# Shaping a minibinder against a response regulator receiver protein

A tryptophan, the bulkiest of the amino acids, sits in a loop at the very beginning of our target, a response regulator receiver protein from Ktedonobacteraceae. Against this protein we set a 68-residue helical minibinder. Every structure and outcome described here is computed, and none has been measured.

Target sequence: MWNSNLFSREEHPTTQTILVVEDNSCIGMLLVEVIHEETPYKAILVTDGKQALQLTRSLTPDLFLLDYHLPFMSGLELYDSLHAMKKFSETPALFMSANIPIRELEKRHVCFINKPFELDDMINTIEGLLSRAVVAVTV

Starting binder: QEERREREDADFEFIRKLLKRIIDKYFERFYELIKNNNNREIFYDFILYFLEFIRGFLKVFRAFKRRQ

In silico complex, binder last:
């Protein structure tokens, strides 16, 4: 008797992917390590919006973790560019920064977290965002 | 430039927080391996590598304290 799952094309996505966009590579690499150690998700780091836009041509992340302050373009401009793409129109994002323009984020219905933040709060928010993509909410 | 300096200080504190979290998780996993594993050769090899890591860290730490 052989395991037929080895021959199945794909039954379920096995790993959800988070694209981390953070220009401080020390913070970015440490964030990736925390995600890998404490969640089942895969994290990929890029350090500016151009790299993020290039990578998303061949990669479809399930969540964007964005620093608001990025070189050459803001995290908000990056989000708007990504969200304009049909494949990412419903993809959740979490902004991280010390001085976030809350009004602009509320207009876009996007979550944010203030630096410095508790890592449990980040993890719980990420879990919540990835779960919302599946669950209909009844009021 | 005052804002840039404050931002760099906040980034430094955040890096310390992140690093501490990762180190704590690795030590938790190391302890669980020790507690639940009977393979002595793996334990001895890991302990020797870990001690070499600690010695290197302490050299850097002592050099840093002397600069203060």

Each round makes one or two swaps in the binder and compares the result with the running best, which at first is the starting design.

## Along the binder's first helix

Round 1 looks at Asp11→Tyr, and the predicted call is reduced binding. A small acid becomes a large aromatic residue, but neither version settles into a reliable position on the target, so contacts cannot explain the drop. Asp11 stays.

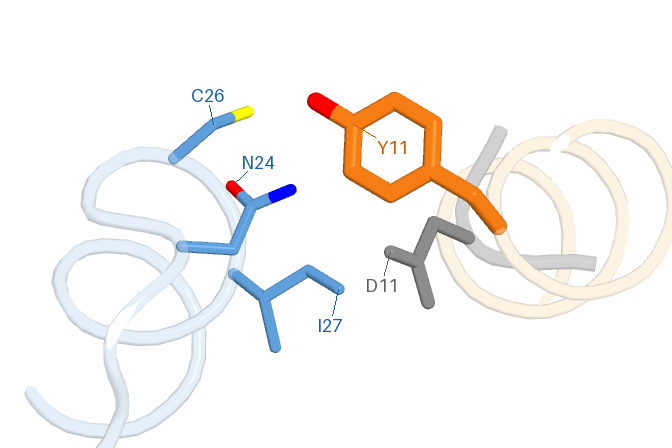
Asp11→Tyr, with the old side chain in gray, the new one in orange, and target Asn24, Cys26 and Ile27 in blue. Here and below, any dashes link polar atoms that lie close in one sampled model; only those that persist from model to model count as bonds in the text.

In round 2, the model suggests that Leu33→Phe leaves binding about where it was. One hydrophobic side chain replaces another, and the binder's placement remains uncertain. The starting design is still the running best.

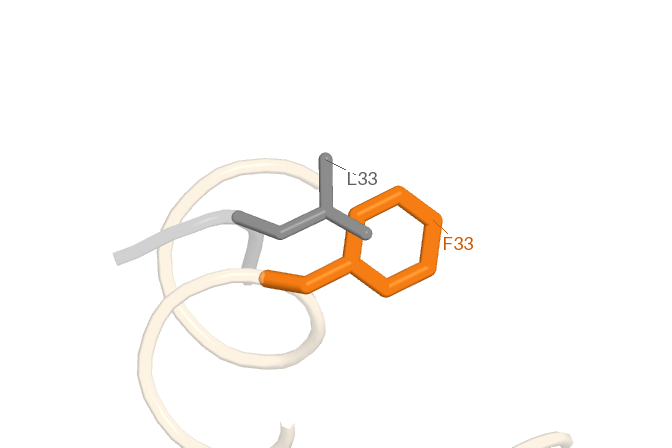
Leu33→Phe, with no target residue near enough to draw.

## The second helix and target Leu30

Relative to the running best, round 3's Gly56→Trp makes the predicted interaction far stronger. The binder now takes up a well-defined position, with its new indole ring against target Leu30 and Glu33. Glycine offers no side chain and tends to destabilize helices, so tryptophan probably both steadies the second helix and supplies a broad packing surface. Trp56 is carried forward.

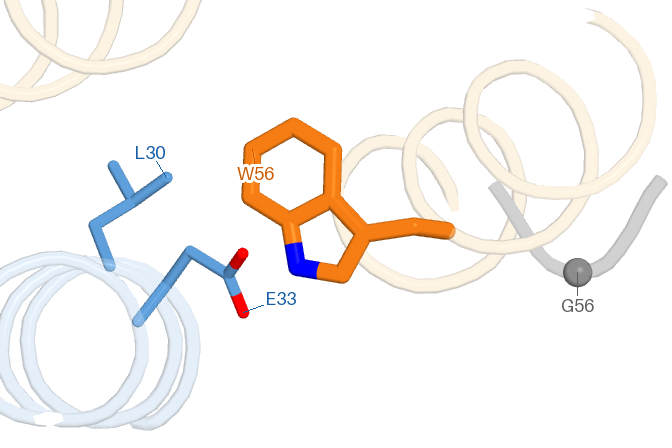
Gly56→Trp beside target Leu30 and Glu33, with the old binder laid onto the new pose.

In round 4, the Val60→Asn variant is predicted to perform far worse than the running best. Valine, one turn from Trp56, rests on target Leu30, whereas asparagine finds no lasting partner. Binder Trp56 loses both its contacts and Ala63 leaves target Cys26, although the first helix gains contacts with target His69 and Glu33. A polar amide seems ill suited to this hydrophobic patch, and Val60 stays.

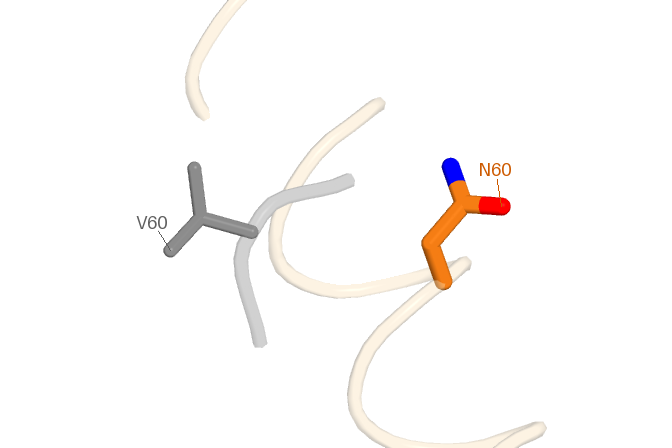
Val60→Asn, with the old binder laid onto the new pose and no target residue close enough to show.

## Beside the target's Lys115–Phe117 loop

Round 5's binder, with Phe14→Leu, is a stronger predicted hit than the running best. On the first helix, leucine keeps the ring's contacts with target Ile27, Lys115 and Phe117 and adds Pro116. Binder Arg7, Ala10 and Glu13 now reach target His69, Lys115 and Pro116 respectively, though Lys17 loses a hydrogen bond to the target backbone. The smaller side chain may let the helix sit closer. Leu14 is kept.

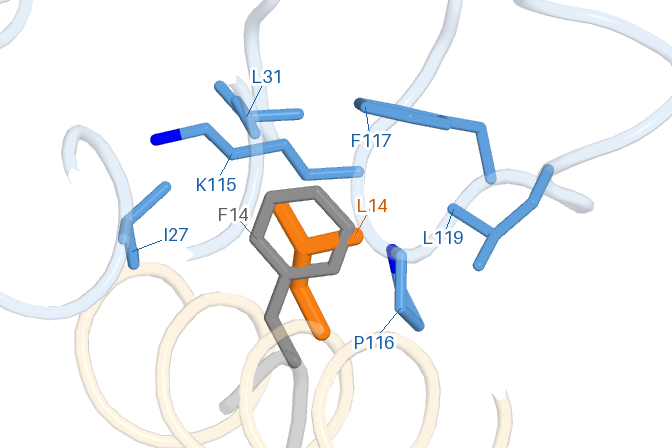
Phe14→Leu among target Ile27, Lys115, Pro116 and Phe117.

In round 6, the computed affinity conferred by Leu14→Ala roughly equals that of the running best. Alanine only grazes target Pro116, while elsewhere binder Glu52 meets target Trp2. Since shedding leucine's contacts costs so little, the previous gain may owe more to removing the ring than to leucine itself. Leu14 remains.

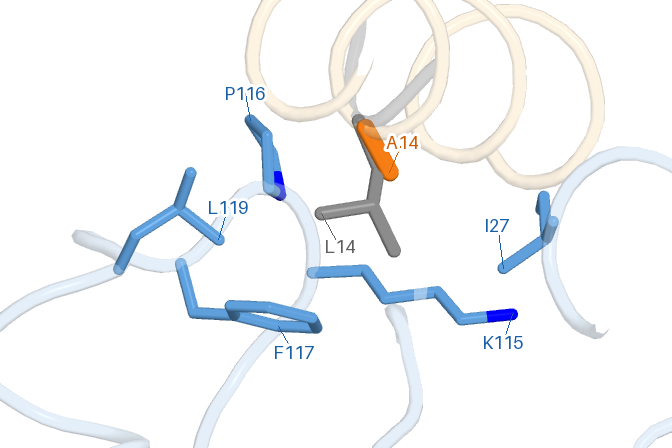
Leu14→Ala with target Ile27, Lys115, Pro116, Phe117 and Leu119.

## Along the target helix from Cys26 to Glu38

Round 7 looks at Arg21→Lys/Leu33→Phe, and the predicted call is enhanced binding. Lysine still lies against target Glu38 and Leu119 but gives up arginine's salt bridges to Glu38 and Asp120. Binder Lys25 now pairs with target Glu38, and binder Tyr26 hydrogen-bonds to target Glu33 and Glu37. Binder position 33 has no stable contact either way.

The rearranged polar network may explain the gain, but neither swap can claim it alone, because Leu33→Phe was tested singly only before the binder had a defined position. Both are carried forward.

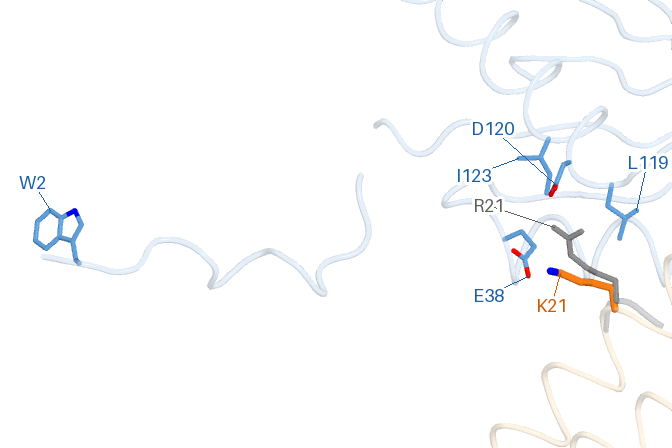
Arg21→Lys near target Glu38, Leu119 and Asp120.

In round 8, the modeled complex suggests that Ile15→Arg/Leu19→Met greatly loosens binding. Binder Ile15 spans target Cys26, Ile27 and Leu30, while arginine reaches only Cys26. Met19 meets target Leu30 more fully than leucine did, but binder Leu14 slips off target Ile27 and Tyr26 off target Glu37. A charge in a hydrophobic patch is a plausible cause, though the swaps are not separated. Neither is kept.

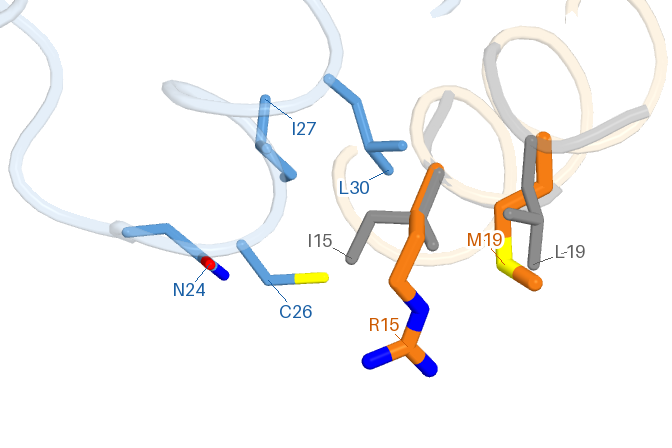
Ile15→Arg/Leu19→Met facing target Asn24, Cys26, Ile27 and Leu30.

## Across the target's helix and neighboring loops

Relative to the running best, round 9's Ala10→Lys/Phe64→His makes the predicted interaction much weaker. Lysine keeps alanine's contact with target Lys115, adds Ala98 and Pro116, and hydrogen-bonds to the Ala98 backbone. On the second helix, histidine loses phenylalanine's hold on target Cys26, and Trp56 leaves target Leu30 and Glu33. Either swap could be disturbing the fit, and both are dropped.

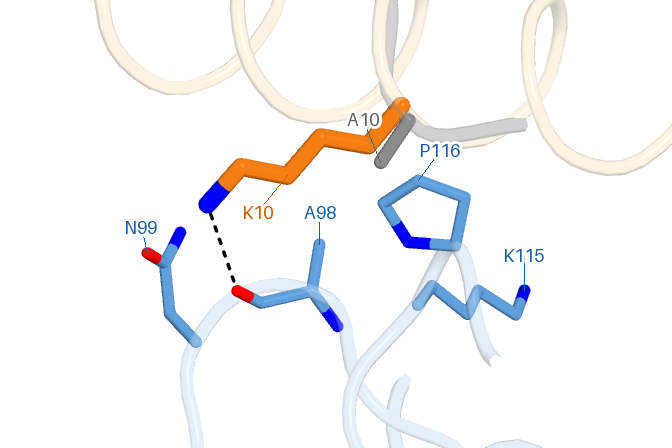
Ala10→Lys beside target Ala98, Asn99, Lys115 and Pro116.

In round 10, the Ile15→Leu/Tyr26→Val variant performs far worse than the running best in the prediction. Leu15 touches target Cys26 and Ile27 but misses Leu30. Valine lacks tyrosine's reach and hydroxyl, so the hydrogen bonds to target Glu33 and Glu37 vanish. The binder shifts and its Trp56 disengages. Tyr26 may help hold the helices in place, though this pair cannot establish that. Both swaps are discarded.

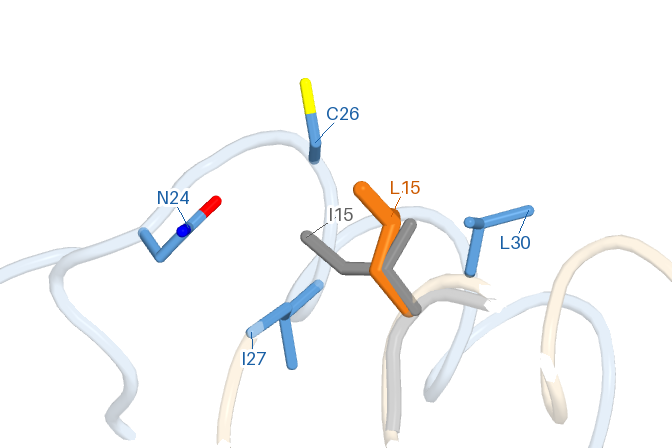
Ile15→Leu with target Asn24, Cys26, Ile27 and Leu30.

Round 11's binder, with Lys17→Tyr/Val60→Thr, is a much weaker predicted hit. Tyrosine trades lysine's salt bridge with target Glu118 for hydrogen bonds to that residue and the Leu119 backbone. Threonine, although shaped like valine, loses contact with target Met29 and Leu30, and binder Leu18 comes away from target Val34 and Leu119. This echoes the polar swap of round 4, but Tyr17 may share the blame. The running best stands.

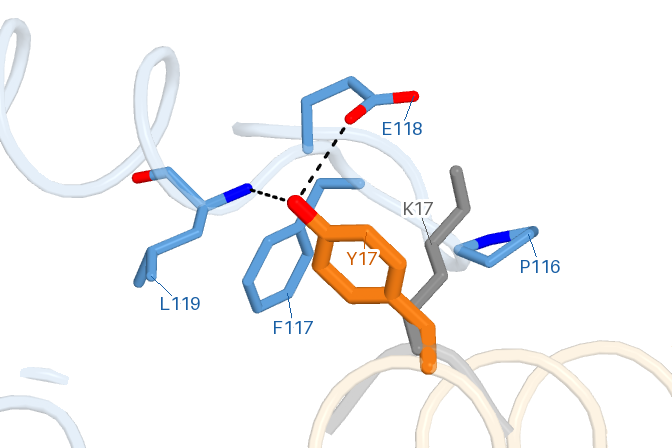
Lys17→Tyr alongside target Pro116, Phe117, Glu118 and Leu119.

In round 12, the expected affinity conferred by Asp11→Pro trails that of the running best by a wide margin. Aspartate rests on target Ile27 and forms a salt bridge with Lys115. With proline, the binder can no longer be placed reliably. Proline removes the charge and cannot donate a helical backbone hydrogen bond, and both effects may matter. Asp11 is retained.

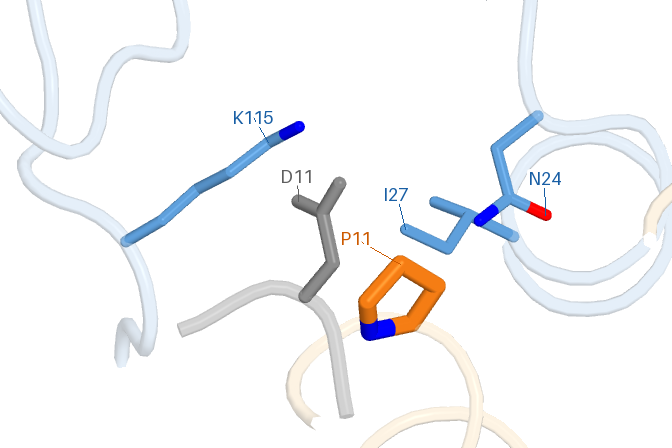
Asp11→Pro near target Asn24, Ile27 and Lys115, with the variant laid onto the earlier design's pose.

## The hydrophobic center

Round 13 looks at Leu18→Met, and the predicted call is enhanced binding. Leucine sits among target Leu30, Leu31, Val34 and Leu119, and methionine keeps them all while extending to Ile27. Binder Glu52 also gains target Phe7, though Leu14 and Lys17 release target Ile27 and Pro116 respectively. A longer, flexible, nonpolar chain probably follows this surface better. Met18 joins the running best.

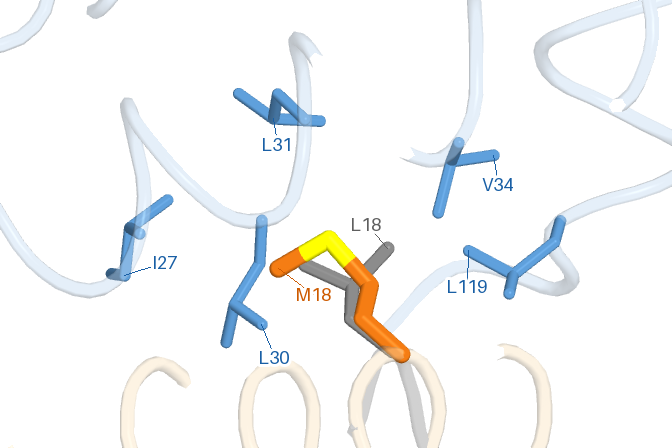
Leu18→Met among target Ile27, Leu30, Leu31, Val34 and Leu119.

## The loop around target Trp2

In round 14, the modeled complex suggests that Phe46→Ala loosens binding. This second-helix ring lies against target Trp2, which alanine does not reach. Binder Tyr26 also loses its hydrogen bonds to target Glu33 and Glu37, so the aromatic pairing may support the neighboring interface as well. Phe46 stays.

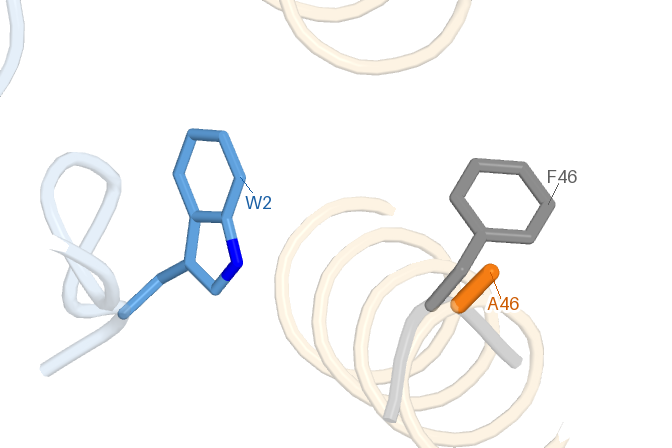
Phe46→Ala next to target Trp2.

Relative to the running best, round 15's Tyr49→Glu makes the predicted interaction weaker. Tyrosine contacts target Trp2 and Ser4. Glutamate leaves Trp2, touches Leu6, and hydrogen-bonds to Ser4 and the Asn5 backbone. Other binder residues find new partners in this loop, but Tyr26 again loses its bonds to the target's glutamates. The new contacts apparently fail to repay those losses, and Tyr49 remains.

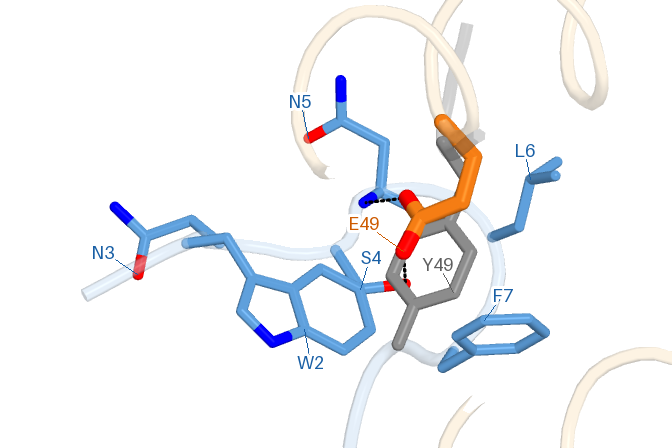
Tyr49→Glu beside the target stretch from Trp2 to Phe7.

## Around target Lys115 and Ile27

In round 16, the Ala10→Lys variant is predicted to perform far worse than the running best. As in round 9, lysine reaches target Ala98, Lys115 and Pro116 and bonds to the Ala98 backbone. Binder Lys21 gains a salt bridge to target Asp120, but Ile15, Tyr26 and Phe46 lose target Cys26, Leu6 and Trp2 respectively. Here the swap is harmful by itself, perhaps because a long, positive chain beside target Lys115 nudges the binder out of place. Ala10 stays.

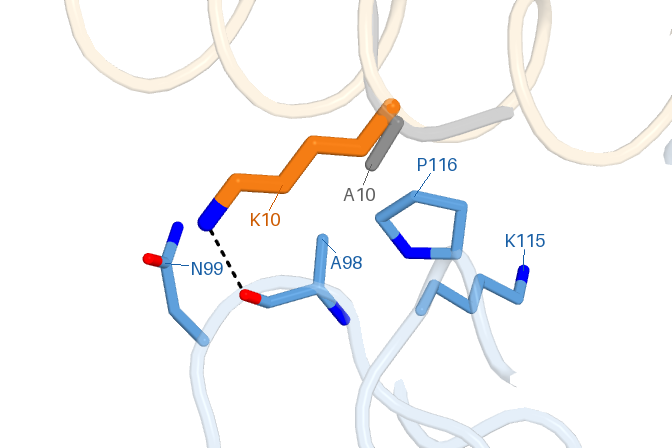
Ala10→Lys with target Ala98, Asn99, Lys115 and Pro116.

In round 17, the computed affinity conferred by Ile15→Leu/Ile42→Glu trails that of the running best. Leucine keeps isoleucine's contacts with target Cys26, Ile27 and Leu30, and position 42, on the second helix, has no lasting target partner in either form. Elsewhere, binder Asp11, Phe46 and Tyr49 lose target Ile27, Trp2 and Ser4 respectively. Contacts at the swapped positions do not explain the decline, and neither swap is kept.

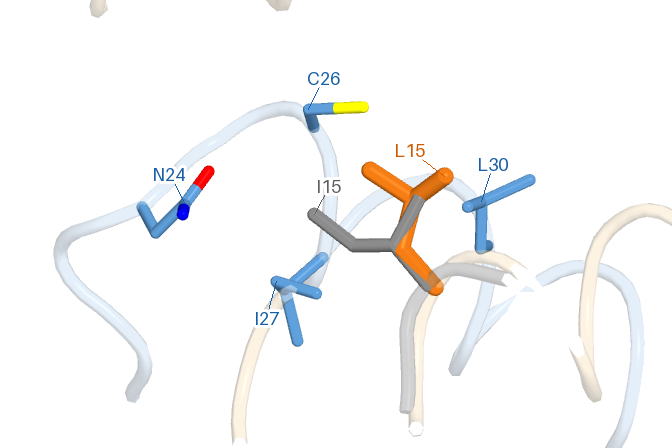
Ile15→Leu facing target Asn24, Cys26, Ile27 and Leu30.

## The whole interface

The overall best is the design from round 13, carrying Phe14→Leu/Leu18→Met/Arg21→Lys/Leu33→Phe/Gly56→Trp. It is predicted to bind far better than the start, and its interface is modeled with confidence.

Final binder: QEERREREDADFELIRKMLKKIIDKYFERFYEFIKNNNNREIFYDFILYFLEFIRWFLKVFRAFKRRQ

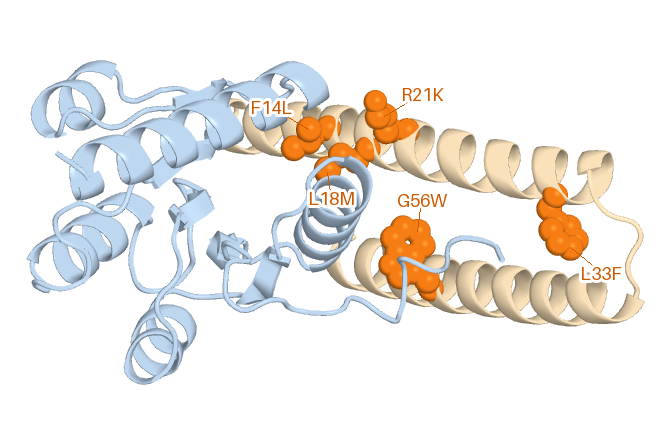
The final complex, with the target in pale blue, the binder in pale orange, and side chains that differ from the start as orange spheres.

The predictions favor a binder that covers the target's hydrophobic surface around Ile27, Leu30 and Val34 from both helices. That means a large aromatic at binder position 56, a flexible nonpolar chain at 18 and a nonpolar valine at 60. Isoleucine at 15 and phenylalanine at 64 appear to contribute too, although they were changed only in pairs. At 14, leucine or alanine is preferred to phenylalanine.

Around this center, the favored design matches the target's charges. Binder Asp11 pairs with target Lys115, while binder Lys17, Lys25 and Arg29 meet target Glu118, Glu38 and Glu37. Binder Tyr26 hydrogen-bonds to target Glu33 and Glu37, and aromatic rings at 46 and 49 hold target Trp2.

The predictions argue against polar residues in the hydrophobic patch, proline at binder position 11, lysine in place of the small Ala10, and removal of either ring beside target Trp2. They also favor judging a swap by the whole interface, since a new hydrogen bond can come with lost contacts elsewhere and weaker predicted binding.